The binder in this study covers a surface of type II secretion system protein I from Serratia marcescens that is built around one long helix. The patch also takes in the N-terminal tail and a neighbouring strand with the loop that follows it. Against it sits a 93-residue minibinder, which presents its third and fourth helices.

Target sequence: MRSLSAIEAKTVALWVADNQLTLLQLDPRPPTLAWHSGTTVMAGETWHWRYRGRETSDAGMRAIAIEVRRDPQDRNALVEMLTYRALP

Starting binder: SKKREAIKKALKKLRDAVKNGEPASVIKKLAEDYLKLVKGNPQLERKAKQIIFLAKKGQSKEDLLYVIQLIELIEKYEDALAFLKGLGINPNQ

Modelled complex:
């Protein structure tokens, strides 16, 4: 079975984060301010993600922060992404 | 009213190839064709590039179909926005 190089792993982790953000942007329910965790299997690996909503200075907007790790015990995420969405 | 039908046809060819278990080289080619058609749309470009990578790595049908499903969701959302814009509604204003 092929393992991912370090560059490939970061690339796949970025895609795991991007795909979760796609789903969160399309969900009519904005994420809460609590951390939400899960896993995604991609490229033969299990990726551990977590996301949360964050308040912004604009009451009509919420930020979405996501982190992706290969090992859920890693102190630092392999990938961190931030995006914004409108609130209903 | 532009090349949305060509884009949808290209996506259908790609999805069918994946469902039918076509060789990785075919899936890669169809994903590259799709990528050319969606130039200028960063979300769709990123998803197409994921499919190209996954096909090159010989990844599972399930991985590929997952990304294709995300593309389909994005396209449905964009179709809805285009419809609203045709009615004179600007989602950004």
């Amino acid at each position: 079975m092929r393992s991912l190089s370090a560059i490939e792993a970061k690339t796949v982790a970025l895609w795991v984060a991007d795909n979760q953000l796609t789903l969160l942007q399309l969900d009519p329910r904005p994420p809460t301010l609590a951390w939400h965790s899960g896993t995604t299997v991609m490229a033969g690996e299990t990726w551990h993600w977590r996301y949360r909503g964050r308040e912004t200075s604009d009451a009509g907007m919420r930020a979405i922060a996501i982190e992706v790790r290969r090992d859920p015990q890693d102190r630092n995420a392999l990938v961190e992404m931030l995006t914004y969405r409108a609130l209903p | 009213s532009k090349k949305r039908e060509a884009i949808k046809k290209a996506l259908k060819k790609l999805r069918d190839a994946v469902k039918n278990g076509e060789p990785a080289s075919v899936i890669k080619k169809l994903a590259e064709d799709y990528l050319k058609l969606v130039k200028g749309n960063p979300q769709l470009e990123r998803k197409a590039k994921q499919i190209i990578f996954l096909a090159k790595k010989g990844q599972s049908k399930e991985d590929l179909l997952y990304v294709i499903q995300l593309i389909e969701l994005i396209e449905k959302y964009e179709d809805a926005l285009a419809f609203l814009k045709g009615l004179g509604i600007n989602p950004n204003q």

All structures and binding effects here are model predictions, and experiments might tell a different story. Every mutation is in the binder, and each mutant is built on and compared with the best design so far, called the parent.

## Mutant 1: K57I and L70H

What happens with K57I in helix 3 and L70H in helix 4?

Result: The pair is predicted to be deleterious, so the starting design remains the parent. K57 forms a salt bridge with target E8 and a backbone hydrogen bond to target R2, whereas isoleucine only grazes the surface. H70 keeps leucine's packing on target N19 and L23, reaches T22 and hydrogen-bonds to the N19 backbone. Losing the lysine's polar contacts may outweigh those gains, but the two effects cannot be separated.

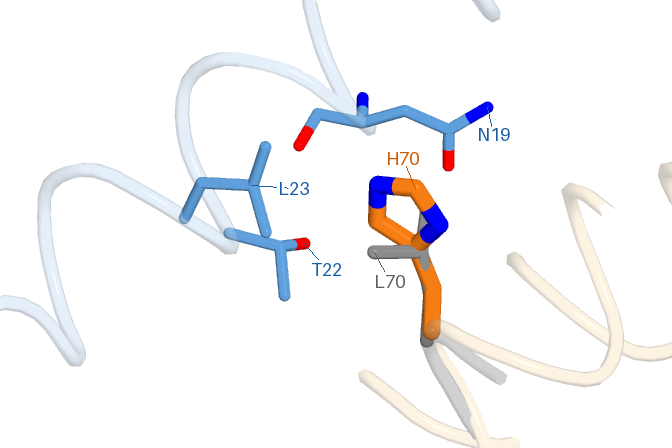
L70H beside target N19, T22 and L23, with the old side chain in gray, the new one in orange and target residues in blue. Throughout, dashed lines are the polar contacts of just the one model drawn; a bond that most other predictions lack is treated as absent in the text.

## Mutant 2: K47E and F53H

How does helix 3 respond to K47E and F53H?

Result: This is a far poorer predicted binder, with no reliable placement on the target. In the parent, K47 pairs with target D18 and hydrogen-bonds to N19 and T22, while F53 rests on target E8, V12 and W15. Glutamate would face a like charge, and histidine is a more polar partner for a greasy patch. Either could be responsible.

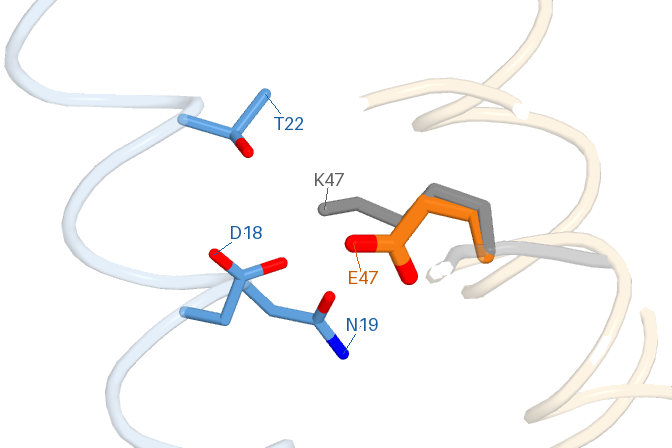
K47E laid onto the parent's pose, near target D18, N19 and T22.

## Mutant 3: L11V and Q50L

What do L11V in helix 1 and Q50L in helix 3 do?

Result: The modelled interaction gets stronger, and this mutant becomes the parent. Q50 lies on target W15 and hydrogen-bonds to N19. Leucine gives up that bond but packs on both W15 and M42, two nonpolar side chains. Binder L54 also reaches target M42, and binder R46 gains a backbone hydrogen bond to target W15. Position 11 makes no lasting target contact, so Q50L is the likelier cause, though this pair does not isolate it.

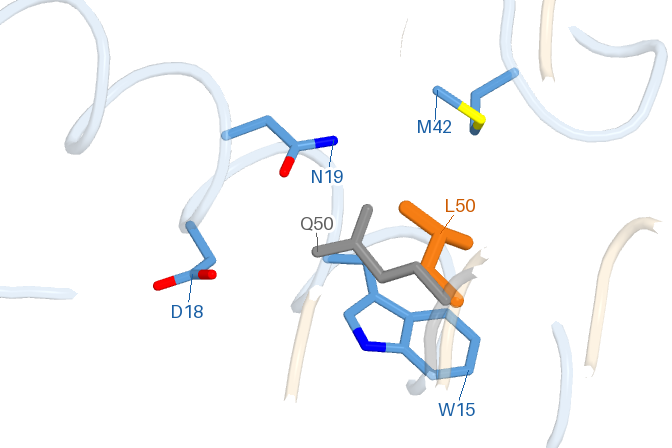
Q50L among target W15, D18, N19 and M42.

## Mutant 4: Q59M and L64I

What follows from Q59M, in the loop between helices 3 and 4, and L64I in helix 4?

Result: The pair is predicted to be beneficial, and both mutations are carried forward. Q59 touches target M1 and A43 and hydrogen-bonds to the G44 backbone, yet neither new residue holds a steady target contact. Elsewhere, binder K57 picks up target M1 and binder E62 picks up target V41, while a few other contacts lapse. These shifts do not clearly explain the gain.

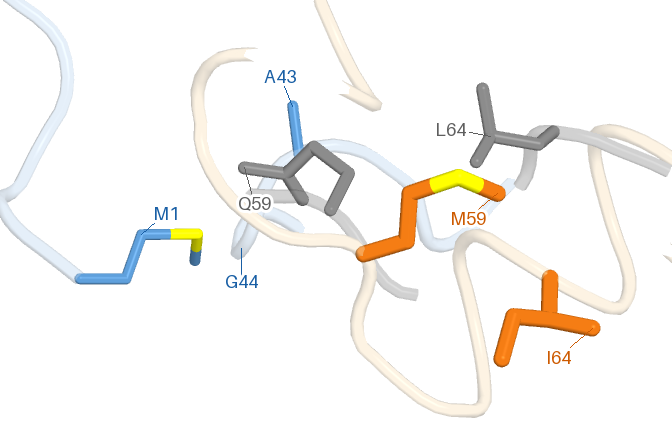
Q59M and L64I, shown with target M1, A43 and G44.

## Mutant 5: L50Q

What if L50Q alone returns glutamine to helix 3?

Result: The mutant ranks far lower, and leucine stays. Glutamine recovers its hydrogen bond to target N19 but loses M42. Binder L54 also loses target M42 and A43, and the R46 bond to target W15 disappears. This single change shows that leucine matters in this parent, probably because spanning W15 and M42 is worth more than the hydrogen bond.

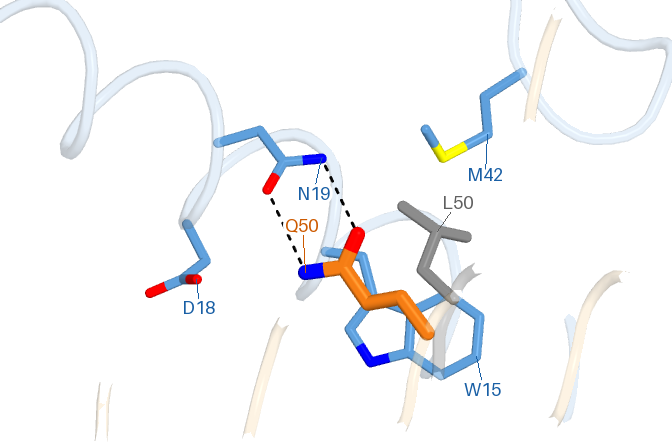
L50Q with target W15, D18, N19 and M42.

## Mutant 6: L50I

How does leucine's isomer fare in L50I?

Result: The modelled interaction gets much weaker. Isoleucine still lies on target W15 but misses M42, and binder R46 again loses its backbone bond to W15. Isoleucine is about as hydrophobic as leucine but branches closer to the backbone, which suggests that shape and reach count here too.

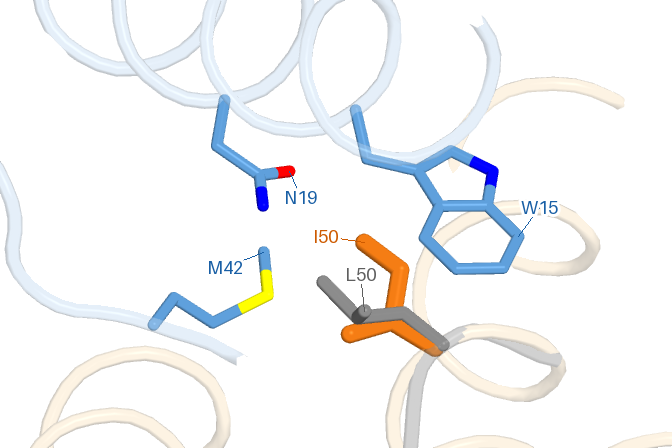
L50I next to target W15, N19 and M42.

## Mutant 7: Q43E and F53L

What is the effect of Q43E with F53L, both in helix 3?

Result: They are predicted to be highly damaging, leaving no dependable bound structure. In the parent, Q43 hydrogen-bonds to target T22 and F53 covers target V12 and W15. Glutamate would add negative charge near target D18, and leucine lacks the broad aromatic face. Both explanations are plausible, and neither is isolated.

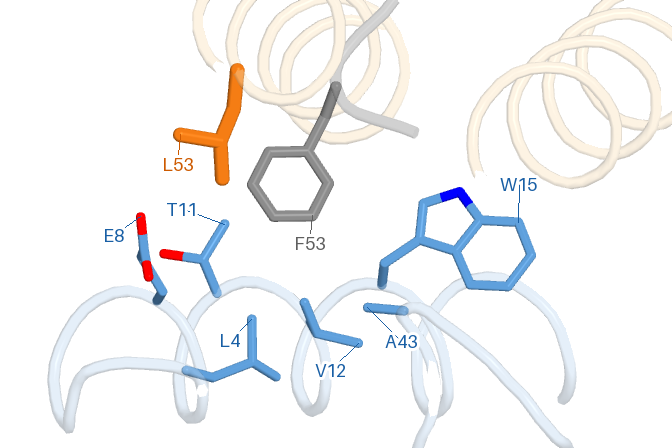
F53L with target L4, E8, T11, V12, W15 and A43.

## Mutant 8: Y66L

What does Y66L do in helix 4?

Result: This one change gives a much poorer predicted binder, whose position on the target is uncertain. Y66 hydrogen-bonds to N19 on the target's helix and packs on T40 and M42 of its strand. Leucine is shorter and has no hydroxyl, so it probably cannot link the two.

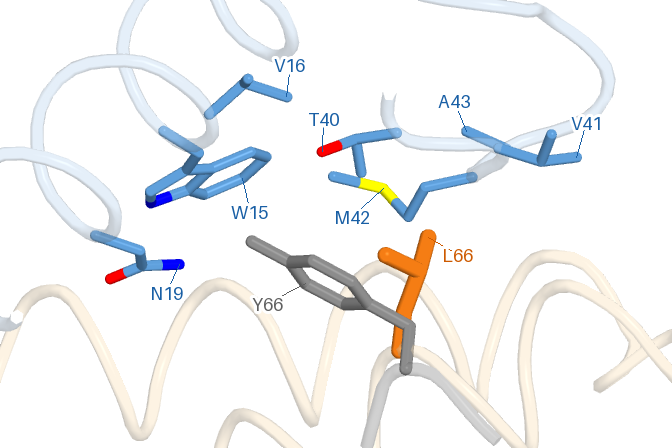
Y66L laid onto the parent's pose, with target residues including N19, T40 and M42.

## Mutant 9: K57Y and E62W

What comes of two aromatics, K57Y in helix 3 and E62W in helix 4?

Result: The design ranks far below the parent. K57 packs on target M1 and L4 and bonds to the R2 backbone; tyrosine instead packs on R2 and hydrogen-bonds to R2 and E8. W62 does not replace glutamate's contact with target V41, and binder Y66 loses its hold on target N19 and T40. That disturbance may matter more than the new bonds, although it cannot be assigned to either mutation.

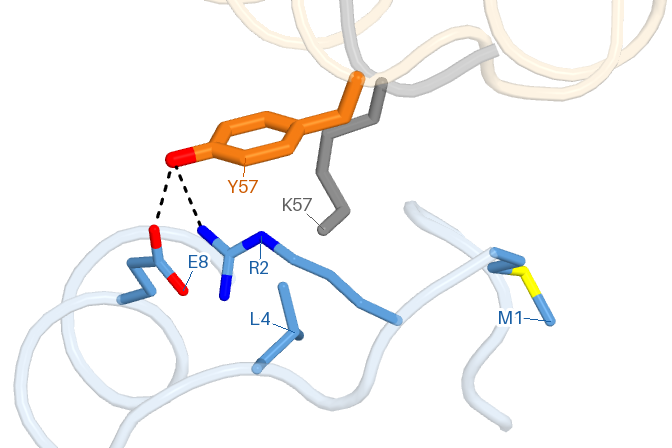
K57Y near target M1, R2, L4 and E8.

## Mutant 10: K49E and L54K

How do K49E and L54K, two changes of charge in helix 3, turn out?

Result: They are predicted to be strongly deleterious, and no convincing complex emerges. K49 only brushes target W15 in the parent, while L54 sits on target M42 and A43. A charged lysine on that nonpolar patch is the more obvious suspect, but K49E may contribute.

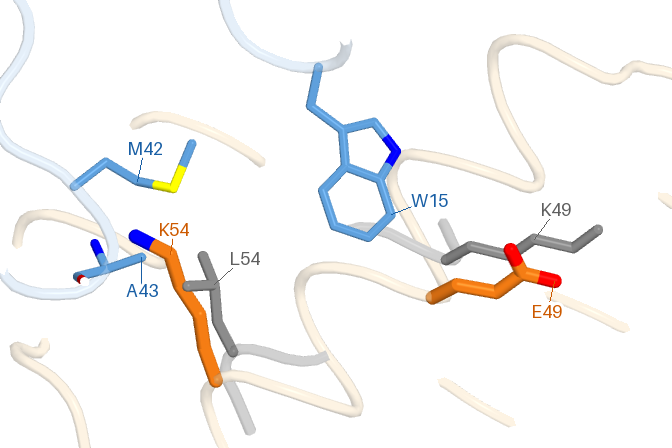
L54K and K49E laid onto the parent's pose, with target W15, M42 and A43.

## Mutant 11: L54S and D63M

What about L54S in helix 3 together with D63M in helix 4?

Result: The modelled interaction weakens sharply. Serine loses leucine's packing on target M42 and A43. Methionine touches target M42 but cannot make aspartate's hydrogen bond to the A43 backbone. The binder shifts, and its Y66 lets go of target N19 and T40. With two contacts removed together, the share of each is unclear.

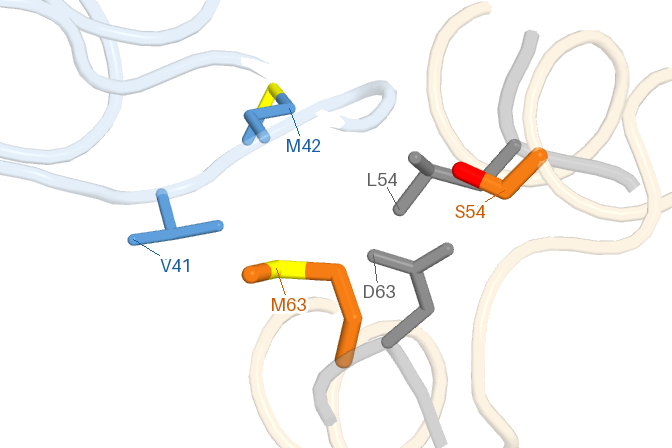
D63M and L54S by target V41 and M42, with the parent laid onto the new pose.

## Mutant 12: R46A and L50A

What happens when R46A and L50A put two alanines in helix 3?

Result: The mutant ranks much lower and has no trustworthy binding arrangement. In the parent, R46 packs on target D18 and forms a salt bridge with it, and L50 spans target W15 and M42. A methyl group is unlikely to do either job. Given the other changes at position 50, L50A might suffice, so the arginine's own value remains open.

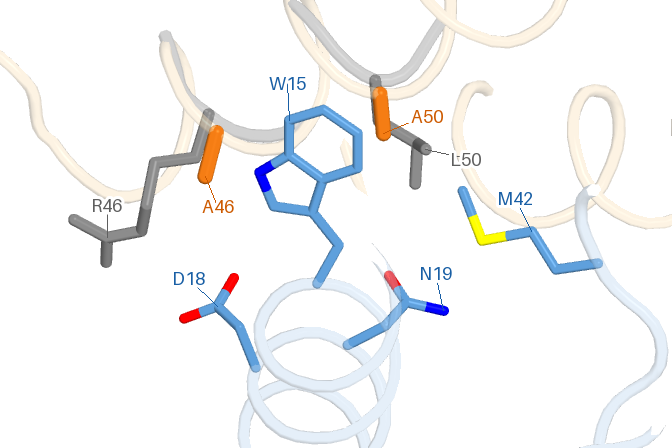
L50A and R46A with target W15, D18, N19 and M42.

## Mutant 13: D63M

What does D63M do by itself?

Result: It is predicted to be very damaging. Methionine packs on target M42 and A43, but the hydrogen bond to the A43 backbone is gone. The binder again moves, with Y66 losing its bond to target N19 and E62 leaving target V41. Aspartate probably helps fix helix 4 in place. D63M is thus enough for a large drop, and the cost of L54S in mutant 11 stays unknown.

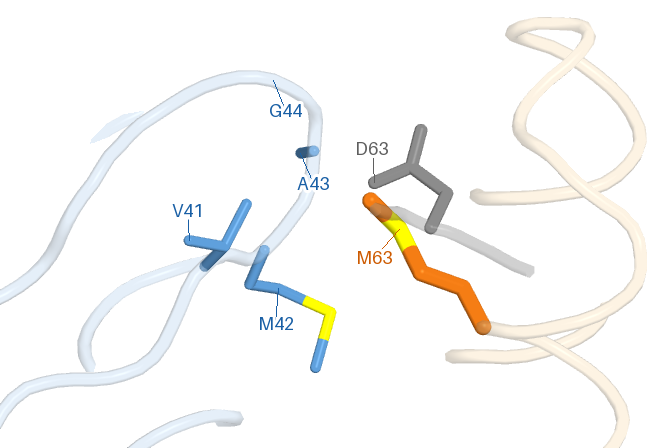
D63M beside target V41, M42, A43 and G44.

## Mutant 14: Q43N

What does shortening a helix 3 amide with Q43N change?

Result: This is a better predicted binder, and it takes over as the parent. Asparagine keeps glutamine's hydrogen bond to target T22, and binder K47 regains packing on target N19. A shorter side chain may make the same bond with less loss of flexibility, but the contacts change too little to establish the reason.

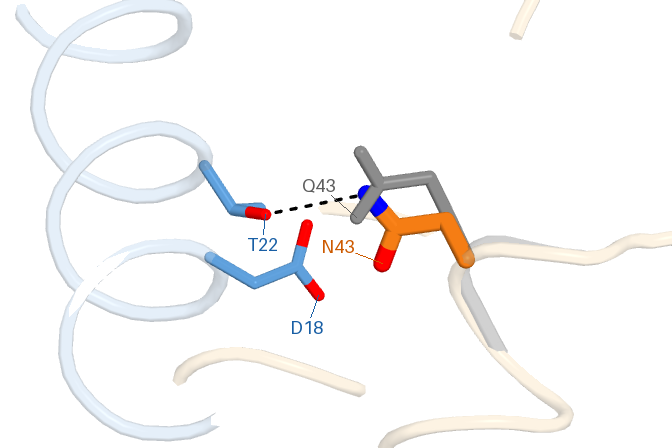
Q43N near target D18 and T22.

## Mutant 15: Y66D and L73F

How does helix 4 take Y66D and L73F?

Result: The modelled interaction is far weaker, with no well-defined docking position. Aspartate is short and charged, an unlikely substitute for the tyrosine that joins target N19 to T40 and M42. L73 packs on target N19, T22 and L23, where phenylalanine could be too bulky. Since Y66L alone is so costly, losing tyrosine may be explanation enough.

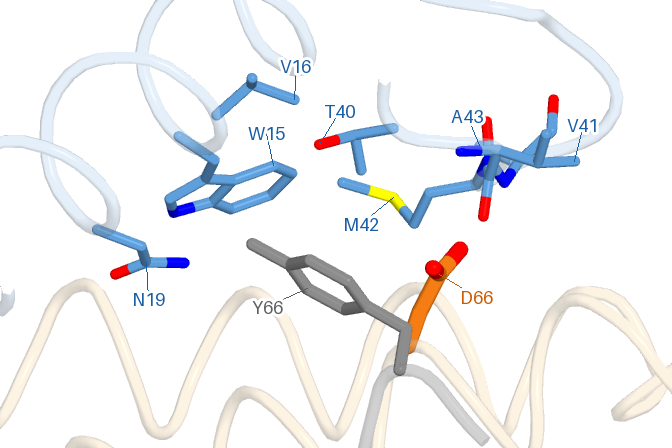
Y66D laid onto the parent's pose, with target residues including N19, T40 and M42.

## Mutant 16: L50E

What happens when L50E brings an acid to helix 3?

Result: The change is predicted to be severely deleterious. Like glutamine, glutamate touches target W15 and hydrogen-bonds to N19 while missing M42. It also places negative charge close to target D18. The binder shifts, and its L54 loses target M42 as well. Repulsion probably adds to the packing loss already seen with uncharged replacements.

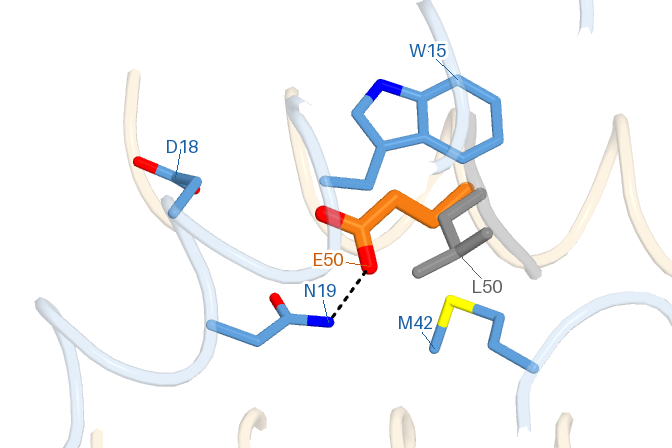
L50E among target W15, D18, N19 and M42.

## Mutant 17: Y66G and L73Y

What if Y66G and L73Y move the tyrosine along helix 4?

Result: The mutant falls far down the ranking, and its bound position is unresolved. Glycine removes the side chain that contacts target N19, T40 and M42, and it tends to destabilize helices. A tyrosine two turns away, where leucine meets target N19, T22 and L23, is unlikely to fill that gap. Its own effect is not isolated.

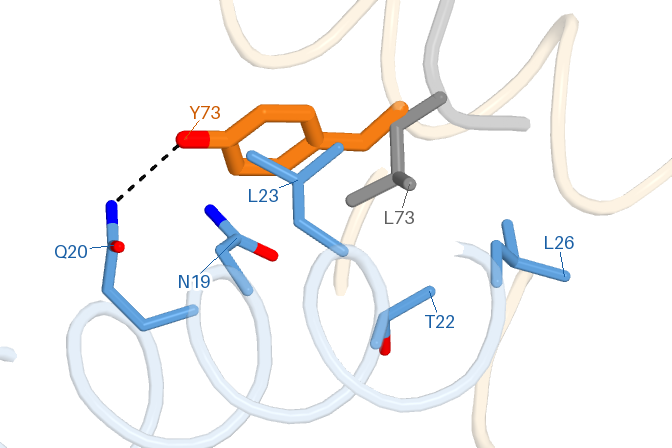
L73Y with target N19, Q20, T22, L23 and L26.

## Mutant 18: F53V and K57V

How do two valines, F53V and K57V, fare in helix 3?

Result: They make a much poorer predicted binder. V53 keeps target W15 but loses V12. V57 has no stable contact, giving up lysine's packing on target M1 and L4, though it also removes a like charge near R2. The binder shifts, and its N43 loses the bond to target T22. The valines may be too short, or poorly suited to a helix.

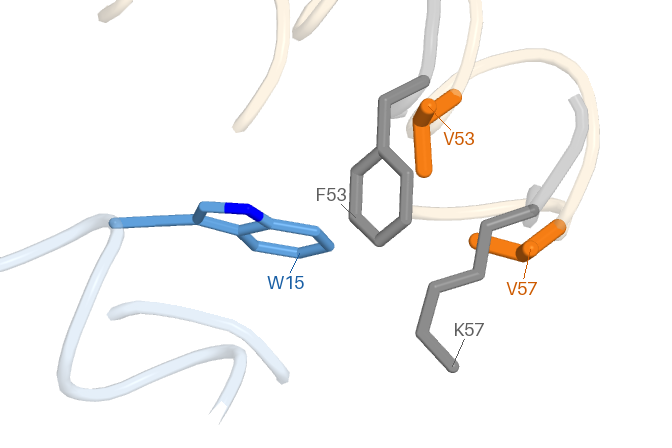
F53V and K57V near target W15, with the parent laid onto the new pose.

## Mutant 19: K47T and L50Y

What do K47T and L50Y do together in helix 3?

Result: The combination is predicted to be highly damaging, and the binder finds no credible position. Threonine cannot reproduce lysine's salt bridge to target D18 and probably falls short of N19 and T22. Tyrosine may crowd the space leucine fills between target W15 and M42. Either change could account for the drop.

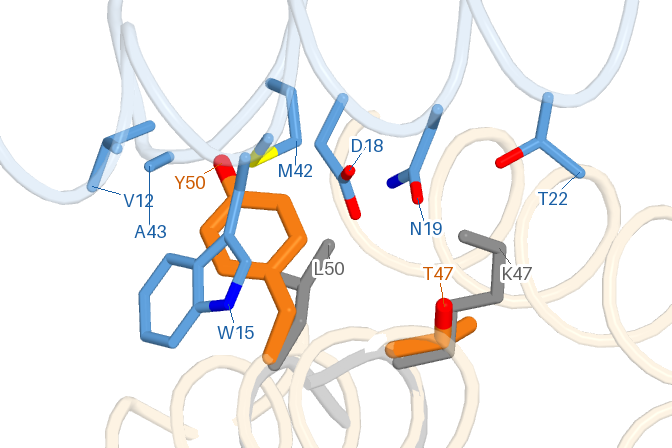
L50Y and K47T laid onto the parent's pose, with target residues including W15, D18, N19, T22 and M42.

## What this target wants

The best design overall is mutant 14, which carries L11V, Q43N, Q50L, Q59M and L64I. It ranks far above the start, and its interface is predicted with confidence.

Final binder: SKKREAIKKAVKKLRDAVKNGEPASVIKKLAEDYLKLVKGNPNLERKAKLIIFLAKKGMSKEDILYVIQLIELIEKYEDALAFLKGLGINPNQ

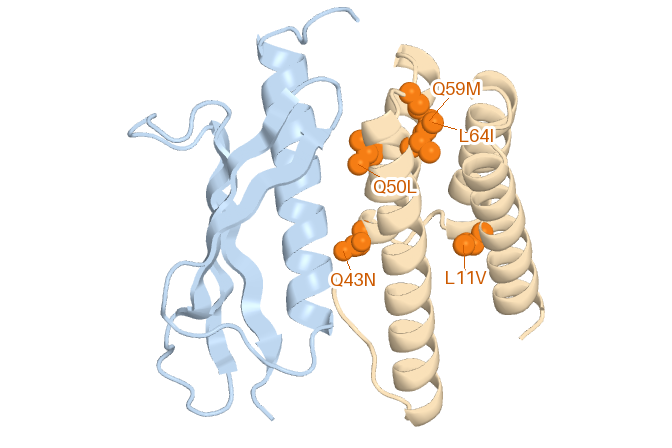
The whole final complex, with the target in pale blue, the binder in pale orange and side chains that differ from the start as orange spheres.

The predictions favor a closely fitted nonpolar centre. The clearest preference is for leucine at binder position 50, spanning target W15 and M42; glutamine, isoleucine and glutamate all miss M42 and rank far lower. Binder F53 and L54 extend this packing to target V12 and A43, though they are only tested in pairs.

Around that centre, single mutations support three polar anchors on the binder: tyrosine at 66 to link target N19 with the strand, aspartate at 63 to bond to the target's A43 backbone, and asparagine over glutamine at 43, facing target T22. Paired mutations are consistent with keeping positive R46 and K47 opposite target D18, the long K57 by the target's tail, and L73 against its helix.

The predictions argue against acids near target D18, smaller or charged residues on the nonpolar patch, and swapping out Y66 or D63 for greasy side chains. A new contact is no guarantee of a better predicted binder, especially when it costs one that holds the helices in place.